# Mutating a helical minibinder against a barstar domain protein

## The starting design

The starting design is a 68-residue minibinder that lays its first helix across a barstar (barnase inhibitor) domain-containing protein from Intrasporangiaceae. All structures here are computed models, and the binding outcomes are predictions drawn from them, not measurements.

Target sequence: MRVLNDRVDLDGLIADAVEEGRQVQVIPGRATKQATLEAFSQELNFPEWFGMNLDALADCLDTLARESEGEWEIVWDGIAELRRDDPRAAAGIESILRELNDEHPKVHVTLINR

Starting binder sequence: SKEELERLRKLAQYIKVILKYRATEALEGFKGIVSPAEYKELRREVMKIVEEISEELDKIVEEAAEAQ

Here is the predicted structure of the unmutated complex.
């Protein structure tokens, strides 16, 4: 898992990941835990009964990674607001994403701190 | 050629990712301007168009692959 700063060229980052054969999903930054969980659910097509909590997020990501047949790049772009306004939620989500990458080497994770 | 097909596949994937992300972030600008009900409908309609474009890109790639 890597963390990039606000000077990143997102379009170039996406192009590089696609060139390496990765399926790319970009999760937009949001101001609250609930809005962030909704963004993950929408972008990664979680079931409508998704529980909107960190344990549910970890379970859905793990399932997605197990069912994936290719390499992925998950980009969480705009983490700074949540880190500032709900640091416990931000740390919990970051920990989940780090573990996802550790347990599933084909799932690459990039955070953009902006 | 095989190389041209692979470039087309990657270009199509790049366009789909960029389009979806940029549309999602542009929609964010309407929150607080329109009602929540209007926002839901606007998002549904915009993302339907995004999906239709994505499907057309997939068709272009598939047709090119069949011509190989």
């Amino acid at each position: 898992m890597r963390v990039l700063n606000d000077r990143v060229d997102l379009d170039g980052l996406i192009a590089d990941a696609v060139e390496e054969g990765r399926q790319v999903q970009v999760i937009p930054g949001r101001a609250t835990k609930q809005a962030t969980l909704e963004a993950f659910s929408q972008e990664l097509n979680f079931p409508e009964w998704f529980g909107m909590n960190l344990d549910a997020l970890a379970d859905c990501l793990d399932t997605l990674a197990r069912e994936s047949e290719g390499e992925w790049e998950i980009v969480w772009d705009g983490i700074a607001e949540l880190r500032r306004d709900d640091p416990r939620a931000a740390a919990g989500i970051e920990s989940i994403l780090r573990e996802l990458n550790d347990e599933h080497p084909k799932v690459h994770v990039t955070l953009i701190n902006r | 050629s095989k190389e041209e097909l692979e470039r087309l596949r990657k270009l199509a994937q790049y366009i789909k990712v960029i389009l979806k992300y940029r549309a999602t972030e542009a929609l964010e600008g309407f929150k607080g301007i329109v009602s929540p009900a209007e926002y839901k409908e606007l998002r549904r309609e915009v993302m339907k168009i995004v999906e239709e474009i994505s499907e057309e890109l997939d068709k272009i790639v598939e047709e090119a692959a069949e011509a190989q």

Binder residues Tyr14, Val17, Ile18 and Tyr21 cover a largely nonpolar patch that includes the target's helical Leu10, Ile14 and Ala15 and its strand residues Val24 and Val26. Tyr21 also reaches target Pro28 and hydrogen-bonds to Asp77.

Salt bridges surround this patch, linking binder Lys10 to target Glu19, Lys20 to Glu43, Arg22 to Asp11, and both Glu25 and Glu28 to Arg30. From the second helix, binder Arg43 hydrogen-bonds to target Gln42. Each round mutates the best design so far, called the parent, and is compared with it.

## Round 1: glutamate 25 to aspartate

Binder Glu25 forms a salt bridge with Arg30 in a target loop. Shortening it to aspartate is predicted to destabilize the complex, so the parent stays. Asp25 makes no lasting contact, and binder Tyr21 loses touch with target Pro28. The charge is unchanged, which suggests that the bridge needs glutamate's extra methylene for reach.

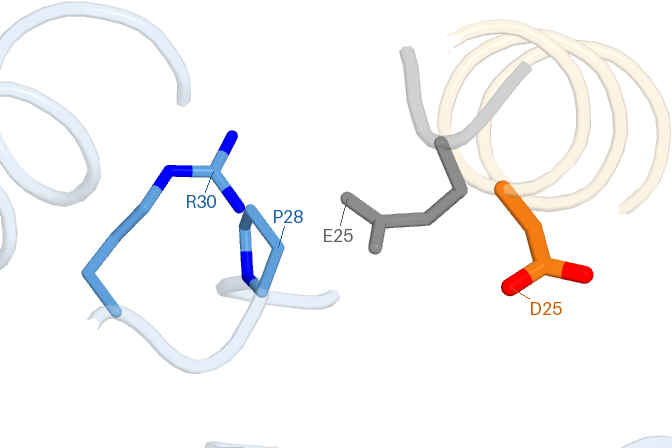
Glutamate 25 to aspartate near target Pro28 and Arg30, with the old side chain in gray, the new one in orange and target residues in blue. In every panel, a dashed line is a polar contact in that particular model; the description keeps to bonds found in a majority of the models.

## Round 2: tyrosine 14 to phenylalanine

Binder Tyr14 rests against Ile14 and Ala15 on the target helix. With phenylalanine here, predicted affinity increases, and this variant becomes the parent. Phe14 keeps those contacts and also meets target Asp11. The hydroxyl had no hydrogen bond to the target, so a plain ring probably suits this mostly nonpolar surface better.

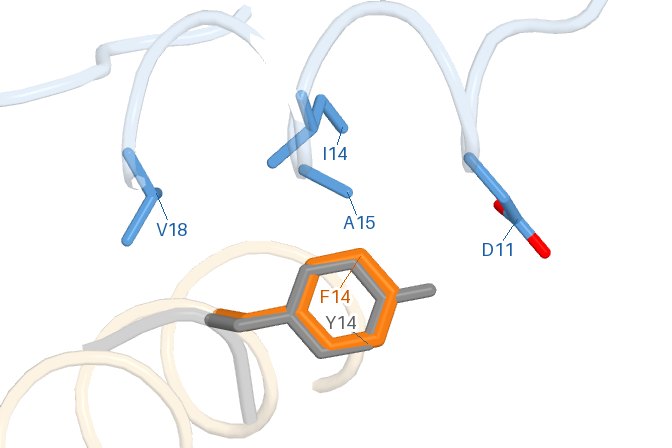
Tyrosine 14 to phenylalanine, with target Asp11, Ile14, Ala15 and Val18.

## Round 3: lysine 20 to isoleucine

Binder Lys20 pairs with the carboxylate of target Glu43. Isoleucine in its place is expected to hurt and is not kept. Ile20 only grazes Glu43, and binder Tyr21 comes away from target Pro28. A shorter, uncharged side chain apparently offers little to replace the salt bridge.

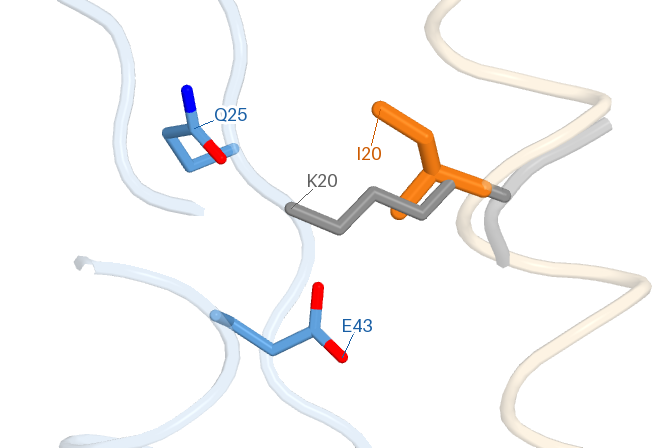
Lysine 20 to isoleucine, with target Gln25 and Glu43.

## Round 4: lysine 20 to tyrosine

The same binder lysine, bridged to target Glu43, now becomes tyrosine. The modelled interaction gets weaker, and the parent retains Lys20. Tyr20 is large enough to lie against Glu43 but cannot form an ion pair. Together with the isoleucine result, this suggests that charge matters more here than bulk.

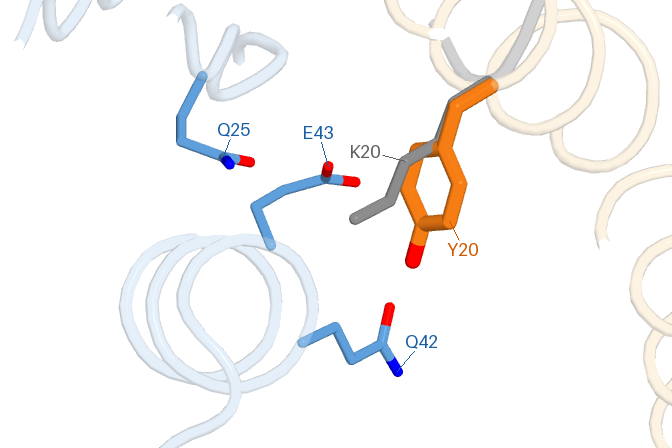
Lysine 20 to tyrosine, with target Gln25, Gln42 and Glu43.

## Round 5: glutamate 28 to tyrosine

Binder Glu28 lies along target Arg30 and forms a salt bridge with it. Tyrosine here is predicted to stabilize the complex and is carried forward.

Tyr28 stays against Arg30, while binder Glu25 gains contact with target Pro28. Binder Lys31 leaves the like-charged Arg30 and pairs with target Glu38. Aromatic rings stack well on arginine, and Glu25 still supplies a countercharge, which may explain why giving up a salt bridge pays off.

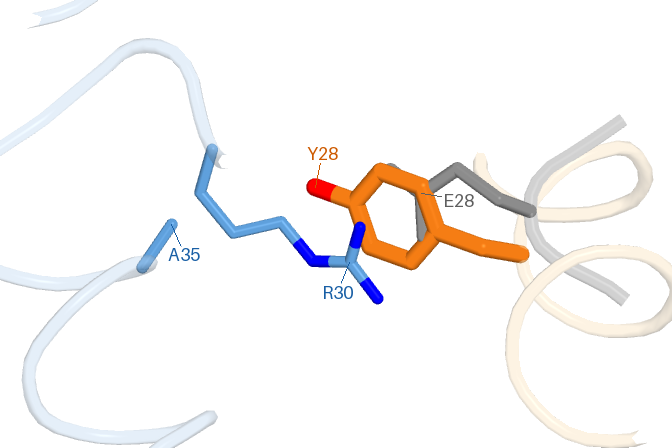
Glutamate 28 to tyrosine, with target Arg30 and Ala35.

## Round 6: glutamine 13 to histidine and threonine 24 to tryptophan

Binder Gln13 leans on target Val18, while Thr24 only brushes Pro28, Arg30 and Glu43. Introducing histidine and tryptophan together is predicted to be deleterious, and neither is kept.

His13 contacts target Val18 and Gln23 and hydrogen-bonds to the backbone at Arg22 and Val24. Trp24 meets Gln42 and Glu43, and binder Lys20 gains a hydrogen bond to Asn45. However, binder Phe14 loses target Asp11, and Ile18 loses both Asp11 and Ile14. The new peripheral contacts may come at the expense of central packing, though neither mutation can be blamed individually.

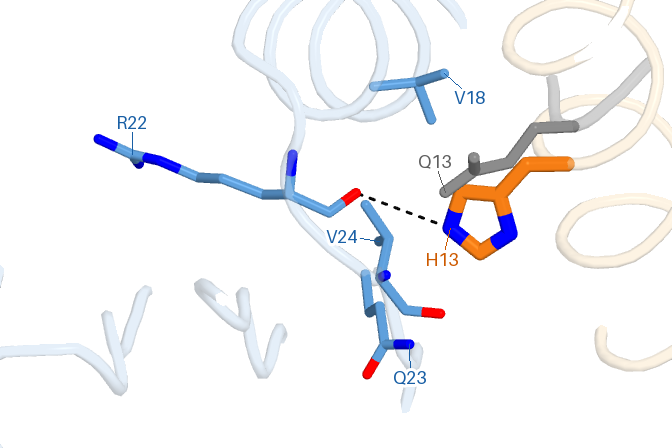
Glutamine 13 to histidine, with target Val18, Arg22, Gln23 and Val24.

## Round 7: glutamate 4 to alanine and glutamine 13 to glutamate

Binder Glu4 has no lasting target contact, and Gln13 sits against target Val18. Changing them to alanine and glutamate is predicted to be neutral, leaving the parent in place. Ala4 remains off the interface, and Glu13, similar in shape to glutamine, still touches Val18. The bridge from binder Lys31 to target Glu38 disappears, so it is probably dispensable.

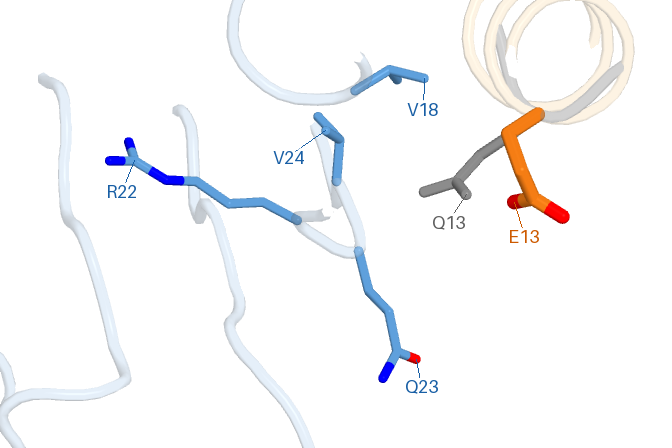
Glutamine 13 to glutamate, with target Val18, Arg22, Gln23 and Val24.

## Round 8: lysine 10 to glutamine

Binder Lys10 lies across target Val18 and Glu19, making a salt bridge with Glu19 and a hydrogen bond to its backbone. Glutamine leaves predicted affinity about the same and is not adopted. Gln10 loses both polar interactions but still covers both residues. Exposed salt bridges compete with water, and this one seems to contribute little.

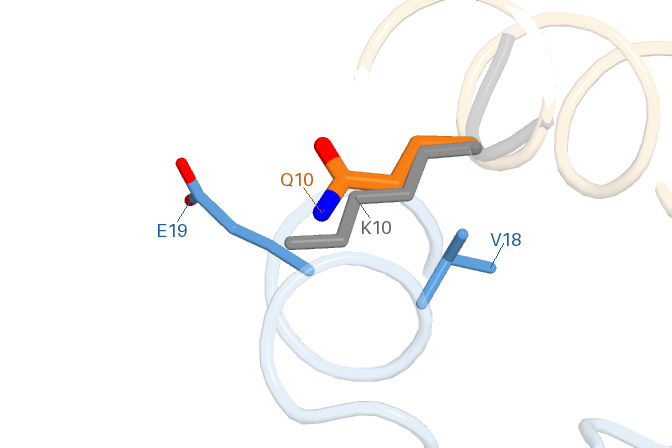
Lysine 10 to glutamine, with target Val18 and Glu19.

## Round 9: isoleucine 18 to glutamate

Binder Ile18 nestles against target Asp11 and Ile14. Glutamate at this position is predicted to destabilize the complex severely and is discarded. The variant cannot be placed reliably on the target, so its contacts are unknown. In the parent's arrangement, its carboxylate would face a nonpolar side chain and another acid, a likely cause of the loss.

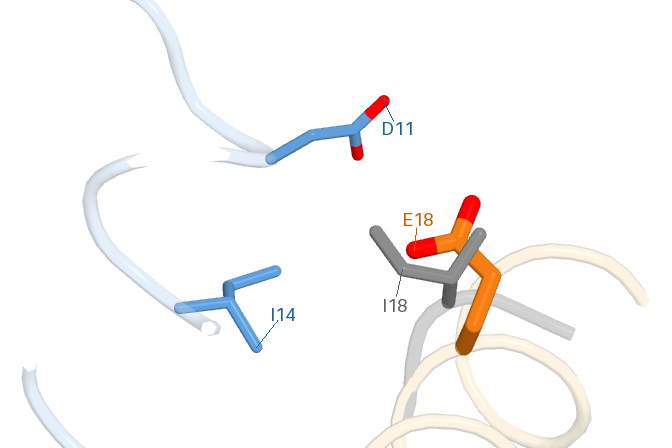
Isoleucine 18 to glutamate, with target Asp11 and Ile14.

## Round 10: lysine 20 to arginine and leucine 27 to valine

Binder Lys20 engages target Glu43 through a salt bridge and a backbone hydrogen bond, whereas Leu27 has no persistent target contact. With arginine and valine substituted, the modelled interaction gets stronger, and the double mutant becomes the parent.

Arg20 keeps the bridge, lies against Glu43 and shifts the hydrogen bond to the backbone of target Gln42. Val27 stays off the interface, and binder Lys31 lets go of target Glu38. Arginine's broad, charged head is a plausible source of the gain, but the two mutations are not tested separately.

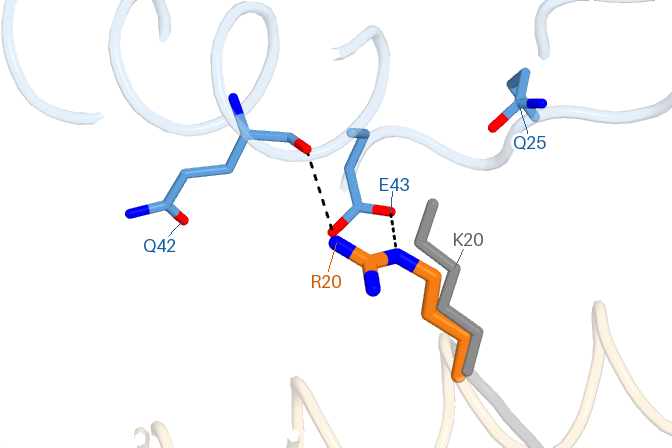
Lysine 20 to arginine, with target Gln25, Gln42 and Glu43.

## Round 11: tyrosine 28 to leucine and arginine 43 to proline

Binder Tyr28 rests on target Arg30, and binder Arg43 touches and hydrogen-bonds to target Gln42. When they become leucine and proline, predicted affinity decreases sharply, and the parent stands. Modelling yields no trustworthy binding arrangement. Leucine removes the ring beside Arg30, while proline removes a hydrogen-bonding side chain and may distort the second helix. Either or both could be responsible.

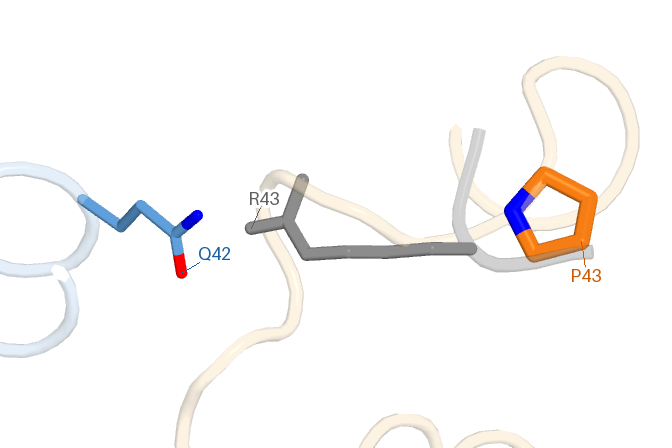
Arginine 43 to proline near target Gln42, with the variant laid onto the parent's pose.

## Round 12: isoleucine 18 to valine

Binder Ile18, in contact with target Asp11 and Ile14, is trimmed to valine. The change is expected neither to help nor to hurt, so isoleucine remains. Val18 keeps Ile14 but no longer reaches Asp11, and binder Glu25 loses target Pro28. Set beside the glutamate variant, this suggests that nonpolar character matters more than exact size.

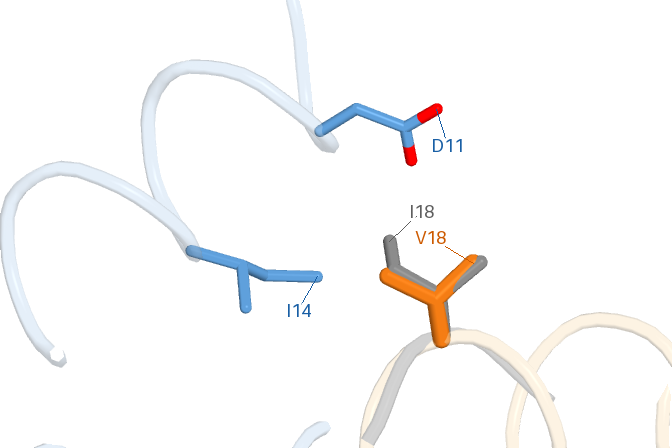
Isoleucine 18 to valine, with target Asp11 and Ile14.

## Round 13: lysine 10 to arginine

Binder Lys10, which spans target Val18 and Glu19 and bonds to the latter, becomes arginine. The modelled interaction is essentially unchanged, as is the parent. Arg10 preserves the packing and salt bridge but not the backbone hydrogen bond, and binder Tyr21 loses its hydrogen bond to target Asp77. Neither bond appears decisive in this variant.

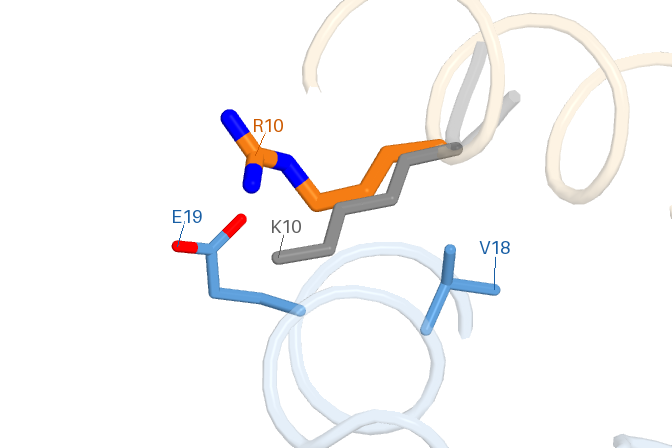
Lysine 10 to arginine, with target Val18 and Glu19.

## Round 14: lysine 2 to leucine

Binder Lys2, at the start of the first helix, makes no sustained contact with the target. Leucine here is predicted to be strongly deleterious and is dropped. Leu2 makes no sustained contact either, yet the binder shifts: Phe14 loses target Asp11, Ile18 loses Ile14, and Tyr21 loses Pro28. These losses fit the outcome, but the contacts do not explain why so remote a mutation causes them.

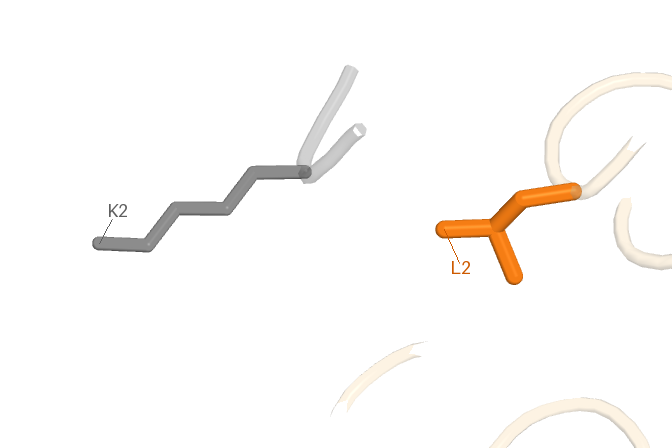
Lysine 2 to leucine, with the old binder laid onto the new pose and no target residue close enough to draw.

## Round 15: lysine 10 to glutamate

This mutation reverses the charge of binder Lys10, which touches target Val18 and pairs with Glu19. It is predicted to be neutral and is not retained. Glu10 contacts both residues despite placing its negative charge near Glu19. Solvent probably screens charges at this edge of the site.

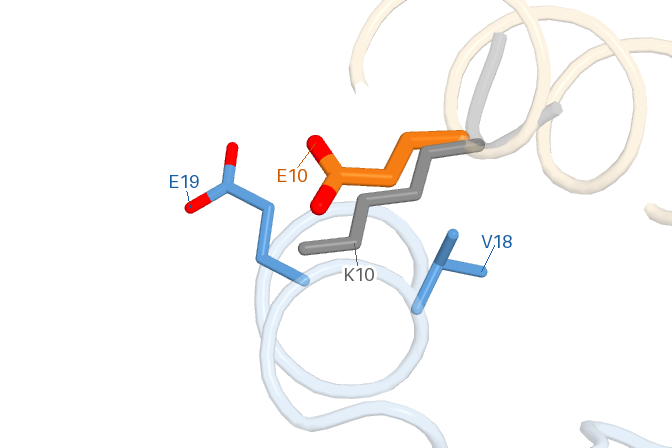
Lysine 10 to glutamate, with target Val18 and Glu19.

## Round 16: lysine 10 to glutamate and tyrosine 28 to phenylalanine

Binder Lys10, beside target Val18 and Glu19, again becomes glutamate, while Tyr28, against target Arg30, becomes phenylalanine. Predicted affinity holds about level, and the parent is kept. Glu10 sits as before, and Phe28 maintains the Arg30 contact. Because Glu10 alone is predicted to be neutral, the hydroxyl at position 28 appears unnecessary.

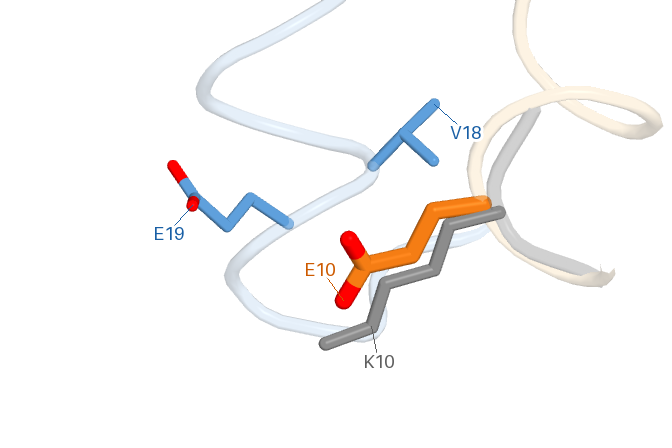
Lysine 10 to glutamate in the double mutant, with target Val18 and Glu19.

## Round 17: lysine 10 to leucine

Leucine replaces binder Lys10, the partner of target Val18 and Glu19. The predicted stability of the complex changes little, so lysine stays. Leu10 covers both residues without polar bonds. Every side chain tried here preserves that contact, which may be all the position needs.

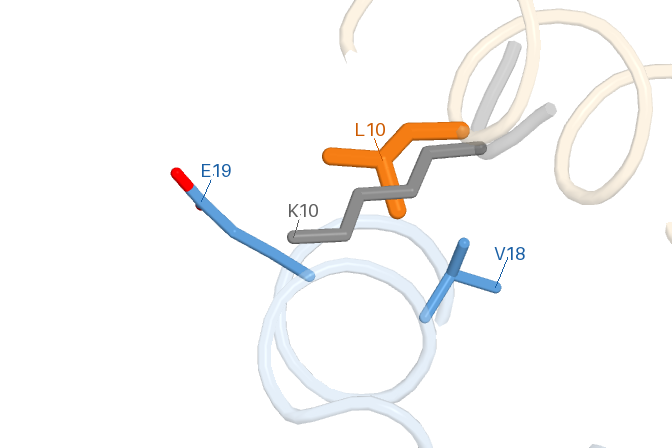
Lysine 10 to leucine, with target Val18 and Glu19.

## The final design

The best design is the parent from round 10. It carries tyrosine 14 to phenylalanine, lysine 20 to arginine, leucine 27 to valine and glutamate 28 to tyrosine. It is predicted to bind far more strongly than the starting design, and its interface is modelled with confidence.

Final binder sequence: SKEELERLRKLAQFIKVILRYRATEAVYGFKGIVSPAEYKELRREVMKIVEEISEELDKIVEEAAEAQ

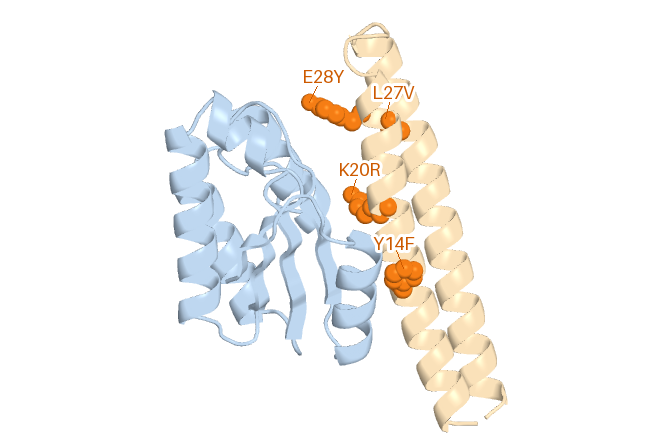
The final complex, with the target in pale blue, the binder in pale orange and side chains that differ from the start as orange spheres.

## What this target wants from a binder

The predictions favor a nonpolar helix face over the patch around target Ile14. Phenylalanine is preferred to tyrosine at binder position 14, and either isoleucine or valine serves at 18. Binder Val17 and Tyr21 complete this face and Arg22 pairs with target Asp11, although none of these is mutated.

Around the patch, the models favor a long, positive side chain at binder position 20 for target Glu43, with arginine in the best design. Target Arg30 is best met by glutamate at position 25 and an aromatic ring at 28. Position 10 accepts positive, negative, polar and nonpolar residues alike.

The predictions argue against an acid at binder position 18, uncharged replacements at 20, a shortened acid at 25 and, for unclear reasons, leucine at 2. They also disfavor His13 with Trp24, and Leu28 with Pro43, each tested only as a pair. Added contacts at the rim are not expected to help if the central packing is lost.